Student: The target is a histidine kinase from Clostridium, possibly just one domain of it: MDKLLTKKDLAERWQVSERTIDQYRENRIIVPVKGIPCIRYNLQYIEKIEGCIPERATLRERKLEKELEEVKKERDCFKGILQTVLAESSKIISFQEKKVV

The starting nanobody, numbered sequentially along its chain, is: DVQLVESGGGLVQPGGSLRLSCAASGRTSSILITGWFRQAPGKEREFVVAISWNGITADAVSLEGRFTISRDNAKNTVYLQINSLRPEDTAVYYCASSPRYLFFRPGRLGDYDYWGQGTLVTVSS

Here is the predicted structure of the unmutated complex.
Amino acid sequence: MDKLLTKKDLAERWQVSERTIDQYRENRIIVPVKGIPCIRYNLQYIEKIEGCIPERATLRERKLEKELEEVKKERDCFKGILQTVLAESSKIISFQEKKVV
Amino acid sequence: DVQLVESGGGLVQPGGSLRLSCAASGRTSSILITGWFRQAPGKEREFVVAISWNGITADAVSLEGRFTISRDNAKNTVYLQINSLRPEDTAVYYCASSPRYLFFRPGRLGDYDYWGQGTLVTVSS
């Protein structure tokens, strides 16, 4: 395993209480190493999250991105439904033409 | 812009309690974190506690849980409850806010975009 950090190491690193680190873990802001019987954090993982996520996006931007993705899914669902309706309408019109004649 | 106004400071006796308020106005929907800082005479401004939009809190190591932060979104107000006051808690207390996630550095002064004017807390002996 690469270098592992304790809760105390993170508290000192970020200049916050250990209780703060517990809250971050409980809220999935940070994720400990899996598969060991104690709570430890991989140093490379910690360095990656320090550089990537909290400094580049606001909560508002993340909410907007999530809402945009949900709207895109809805649009694609409606597009699929409209395509199905168009295809079935063409079949119904063809069958009705045969019945009338 | 965001405007922050602190209130609730005053003179208190050791062992007492005090609640400070930070009322926000303006573009308050852009605020993602609100923090409290303090500056004692002759010392640098230091981090006390912070609260994020979704209620996650961070506090400084040295304060050992005597400082509790809470938020009332309906009033756009953040509160700092100070318990078991000691003479060394005498300082000007400032609230500050940022539109950025500051989970891994809630105590960095330069990351806060908006600051209040401060409210003085004096703990007499």

All structures and binding effects here come from predictions, not measurements. What does Ala58Asn in the binder do?

Tutor: It is expected to hurt badly. Ala58, in CDR2, rests against target Thr20, and with asparagine the binder cannot be placed reliably. A larger, polar side chain may not fit there.

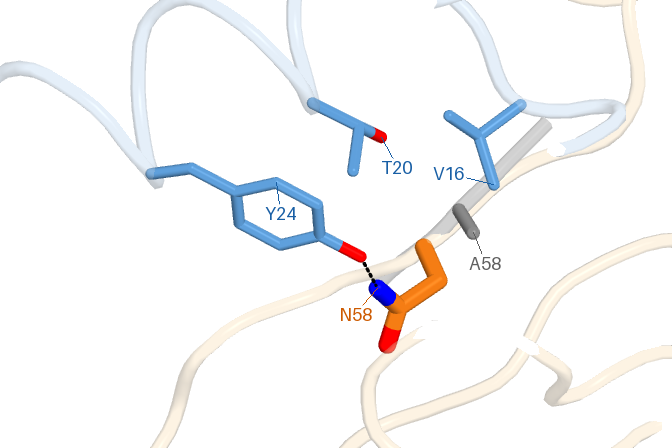
Ala58Asn, with the old side chain in gray, the new one in orange, and target Val16, Thr20 and Tyr24 in blue. Dashes in these pictures mark polar contacts in a single prediction; a bond that most other predictions lack is treated as absent in the text.

Student: What about Thr57Ile, next door?

Tutor: The predicted effect is neutral. Threonine's hydrogen bonds to target Gln23 disappear, and isoleucine only grazes target Thr20, Gln23 and Tyr24. Binder Ala58 also loses its Thr20 contact, so these interactions seem dispensable.

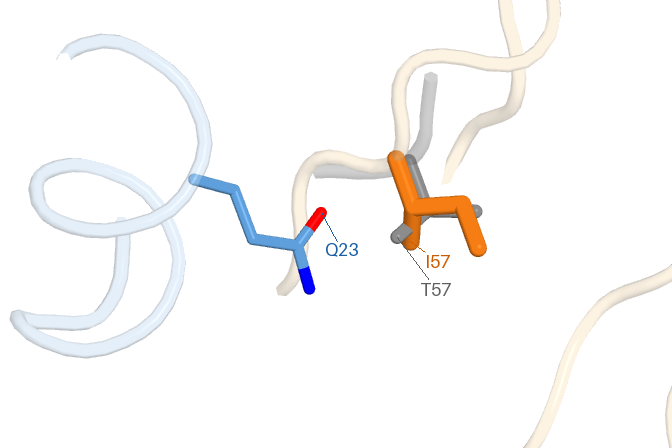
Thr57Ile beside target Gln23.

Student: And Ile56Glu?

Tutor: That is predicted to destabilize the complex. Ile56 in CDR2 lies against target Tyr24, Asn27 and Ile29, whereas glutamate yields no dependable binding arrangement. This largely hydrophobic patch probably tolerates a charge poorly.

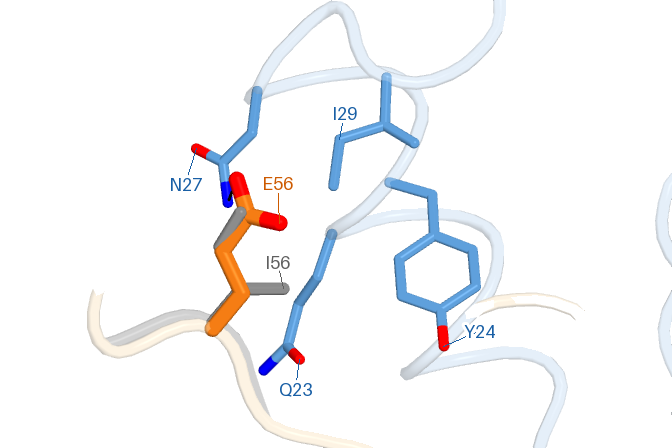
Ile56Glu with target Gln23, Tyr24, Asn27 and Ile29.

Student: How does Tyr101Phe, in CDR3, fare?

Tutor: It is expected to make little difference. The ring keeps its contact with target Pro54 and trades target Ala57 for Leu59, suggesting that the hydroxyl contributes little.

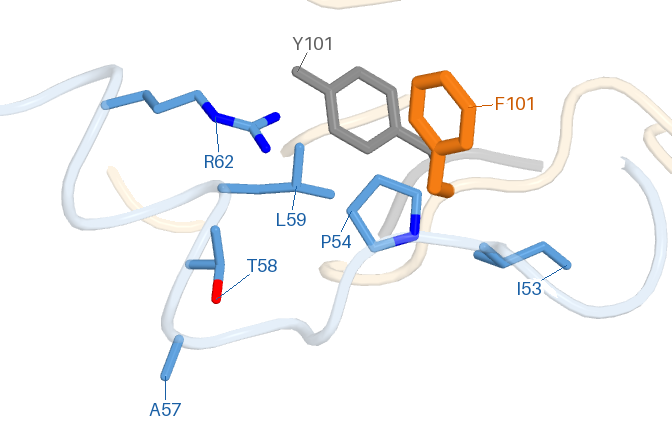
Tyr101Phe among target residues including Pro54, Ala57 and Leu59.

Student: What happens with Thr57Asn?

Tutor: Predicted stability is about the same. Asparagine retains the backbone hydrogen bond to target Gln23 but loses the other bond to it, and binder Ala58 leaves target Thr20. Neither loss appears costly.

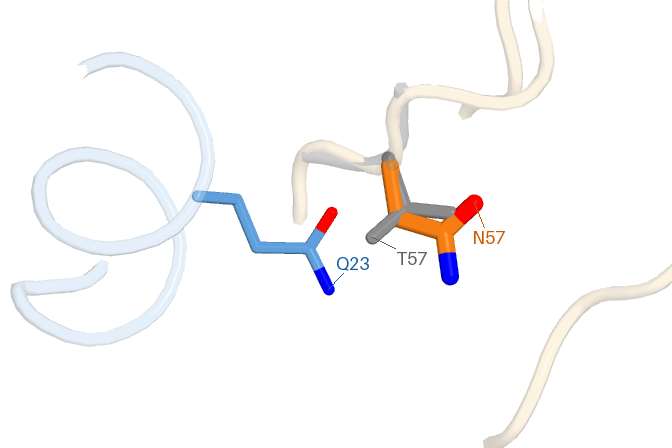
Thr57Asn near target Gln23, with the old binder laid onto the new pose.

Student: What about Leu32Pro + Ala58Phe + Arg105Gly?

Tutor: The predicted effect is strongly negative. Beforehand, Leu32 in CDR1 touches target Thr58, Ala58 touches target Thr20, and Arg105 in CDR3 forms a salt bridge with target Glu55. Afterward, the binder's placement is uncertain. Crowding at 58 would fit the asparagine result, but proline's rigidity or the missing charge could also matter, and this design cannot separate them.

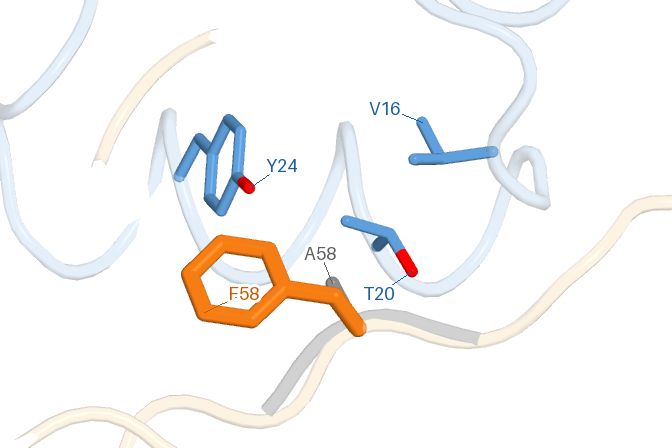
Ala58Phe with target Val16, Thr20 and Tyr24, the variant laid onto the earlier design's pose.

Student: And Thr57Ser?

Tutor: It is expected neither to help nor to hurt. Serine keeps a hydroxyl and the hydrogen bonds to target Gln23. Binder Ser29 and Ile31 gain backbone hydrogen bonds to target Arg60, without evident benefit.

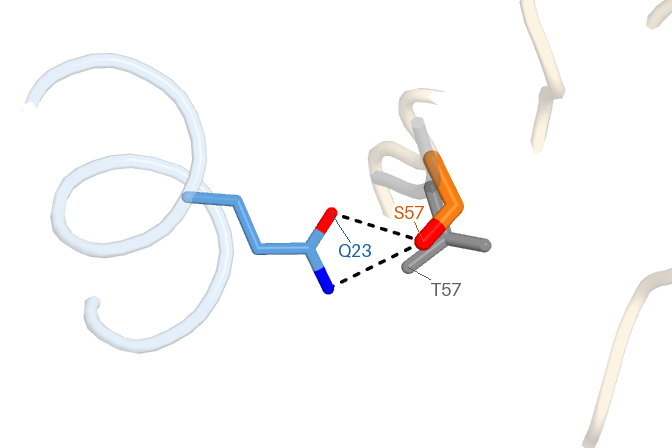
Thr57Ser beside target Gln23.

Student: What does Phe104Glu do?

Tutor: It is expected to hurt. Phe104 in CDR3 nestles among target Trp14, Ile29, Ile49 and Glu50, and glutamate keeps only Trp14. The binder shifts, bringing its Phe103 against target Trp14, Ile49 and Pro54, apparently without making up the loss. A carboxylate is probably ill suited to a hydrophobic pocket bordered by another glutamate.

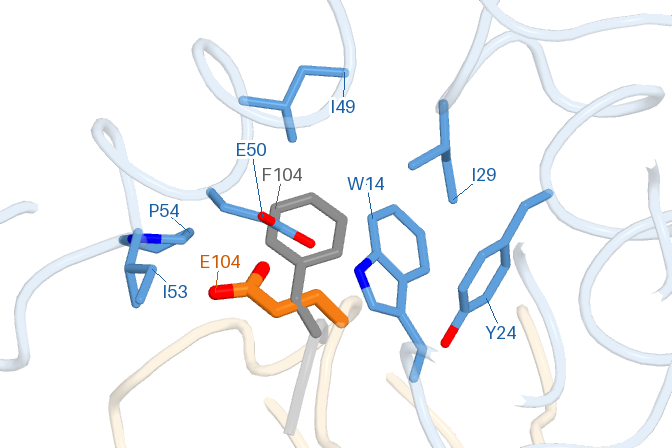
Phe104Glu with target residues including Trp14, Ile29, Ile49 and Glu50.

Student: How about Ala58Tyr?

Tutor: This is predicted to destabilize the complex severely. Alanine's contact with target Thr20 gives way to a model with no trustworthy docking position. Since asparagine and tyrosine each fare badly alone, limited space is a plausible explanation.

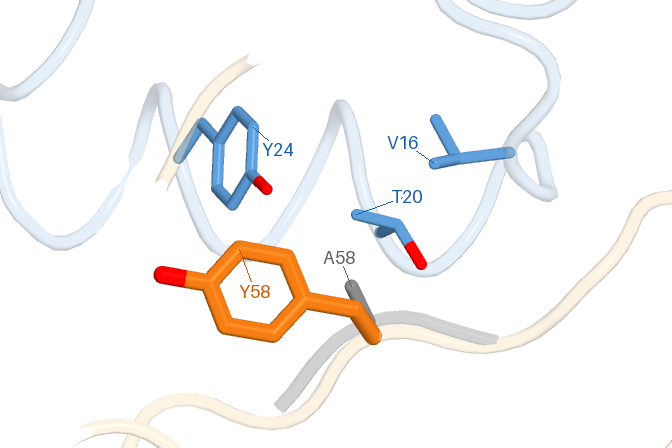
Ala58Tyr with target Val16, Thr20 and Tyr24, the variant laid onto the earlier design's pose.

Student: And Pro99Asp?

Tutor: The predicted effect is negligible. Pro99 in CDR3 has no consistent target contact, while aspartate forms salt bridges with target Arg56 and Arg62. The cost of stripping water from the charges, or of losing proline's rigidity, may offset them.

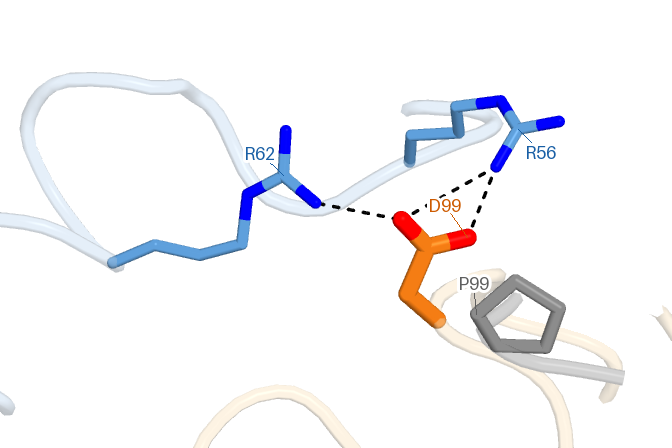
Pro99Asp with target Arg56 and Arg62.

Student: What comes of Asp59Gly?

Tutor: Its predicted effect is negative, so the starting design remains the running best. Glycine preserves this CDR2 position's backbone hydrogen bonds with target Ser17 and Thr20, but loses the side chain's bonds to both and its salt bridge with target Arg19. Binder Pro99 gains a contact with target Arg56, which presumably cannot offset those losses or a floppier loop.

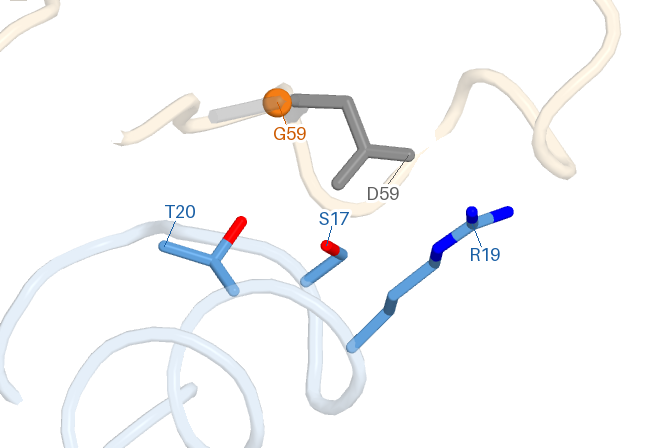
Asp59Gly with target Ser17, Arg19 and Thr20.

Student: What about Phe103Leu?

Tutor: It is expected to help, and this design becomes the running best. Leucine keeps this CDR3 position's packing and backbone hydrogen bond with target Tyr24 but gives up target Ile29. Binder Phe104 now reaches Tyr24 too, while binder Ala58 leaves target Thr20. The smaller side chain may let the neighboring ring settle better.

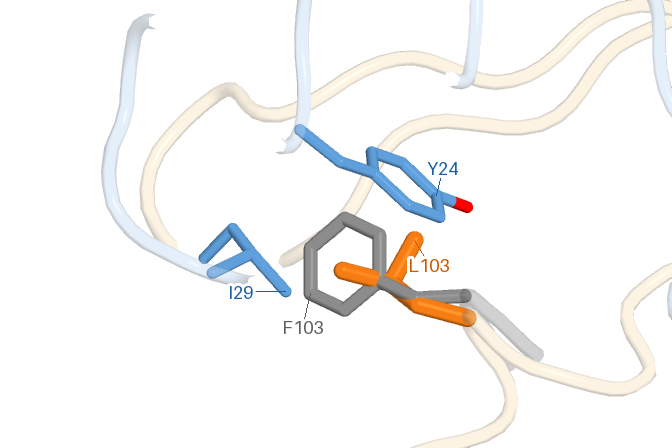
Phe103Leu with target Tyr24 and Ile29.

Student: How does Leu32Gly fare on that background?

Tutor: It is predicted to stabilize the complex, and joins Phe103Leu in the running best. Here both leucine and glycine merely brush target Arg56, but with glycine, binder Ser29, Ile31 and Pro99 gain backbone hydrogen bonds to that arginine. Less bulk or more flexibility may let CDR1 and CDR3 close around it.

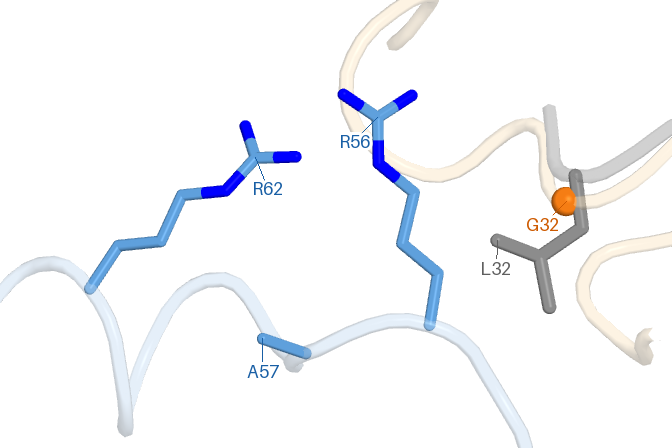
Leu32Gly with target Arg56, Ala57 and Arg62.

Student: And Ile33Met + Leu103Phe + Pro106Ile?

Tutor: The predicted effect is positive, and all three changes enter the running best. Position 33 in CDR1 has no persistent target contact before or after. The restored Phe103 regains target Ile29 while still holding Tyr24. Pro106 in CDR3 sits against target Val16, whereas isoleucine only skims Val16 and Tyr24. Binder Ala58 also comes to rest on target Thr20 and Tyr24. No single change can take the credit, so this does not show that phenylalanine beats leucine at 103.

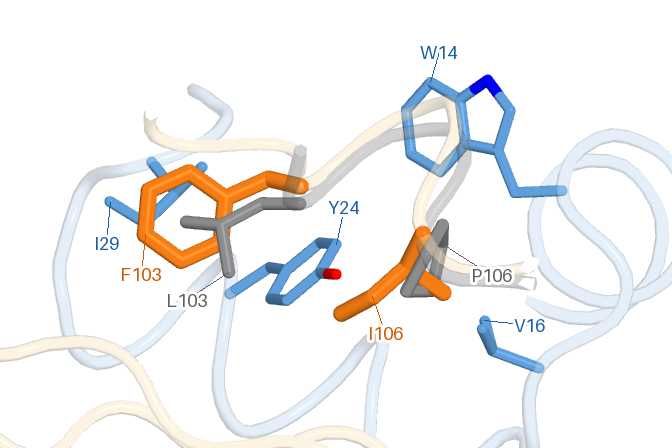
Leu103Phe + Pro106Ile with target Trp14, Val16, Tyr24 and Ile29.

Student: What does Trp53Phe + Thr57Ser + Asp59Tyr do?

Tutor: Predicted stability is essentially unchanged, and the running best stays. Within CDR2, either ring at 53 lies against target Arg56, and either residue at 57 makes only glancing contacts. Tyr59 keeps the backbone bonds to target Ser17 and Thr20 but loses aspartate's side-chain bonds and salt bridge, and binder Ala58 leaves Thr20. Glycine at 59 loses the same bonds and fares worse, so tyrosine's bulk or the other changes may compensate. The contacts do not settle it.

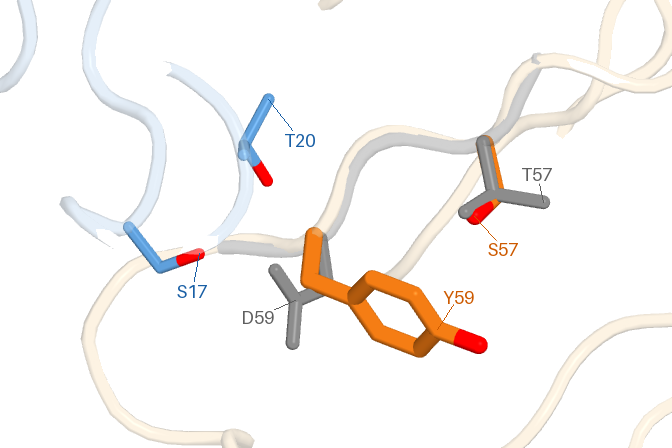
Asp59Tyr + Thr57Ser with target Ser17 and Thr20, the old binder laid onto the new pose.

Student: How about Phe104Ile?

Tutor: That is expected to hurt greatly. In the running best, Phe104 contacts target Trp14, Tyr24, Ile29, Ile30, Ile49 and Glu50. Isoleucine picks up target Ile53 but loses Tyr24, Ile29 and Ile30, and binder Ala58 also loses Tyr24. Together with the glutamate result, this suggests that the pocket needs a broad ring, and that hydrophobicity alone is insufficient.

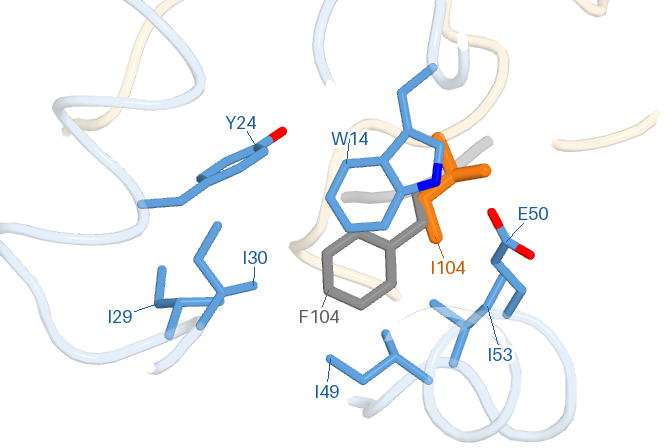
Phe104Ile with target Trp14, Tyr24, Ile29, Ile30, Ile49, Glu50 and Ile53.

Student: Which design is best overall?

Tutor: The one carrying Leu32Gly + Ile33Met + Pro106Ile, with position 103 back to phenylalanine. Its predicted binding is far better than the starting design's, and its interface is modelled with confidence: DVQLVESGGGLVQPGGSLRLSCAASGRTSSIGMTGWFRQAPGKEREFVVAISWNGITADAVSLEGRFTISRDNAKNTVYLQINSLRPEDTAVYYCASSPRYLFFRIGRLGDYDYWGQGTLVTVSS

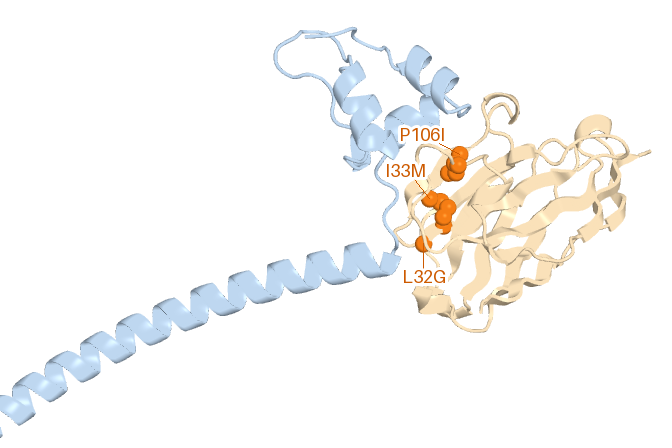
The whole final complex, with the target in pale blue, the binder in pale orange, and side chains that differ from the start as orange spheres.

Student: So what does this target want from a binder?

Tutor: The predictions favor a hydrophobic center. Binder Phe104 fills the pocket around target Trp14, Ile29 and Ile49, while binder Ile56 and a phenylalanine or leucine at 103 cover target Tyr24.

On one flank, they favor a small Ala58 and a binder residue at 59 that hydrogen-bonds with target Ser17 and Thr20. Aspartate adds a salt bridge there, though tyrosine is tolerated in combination. On the other flank, they favor glycine at binder position 32, with nearby backbone groups holding target Arg56, and accept either tyrosine or phenylalanine at 101 against target Pro54.

Binder position 57 is permissive, and extra salt bridges from 99 bring no predicted gain. The predictions argue against enlarging Ala58, putting glutamate at 56 or 104, reducing Asp59 to glycine, or trading the Phe104 ring for a branched side chain.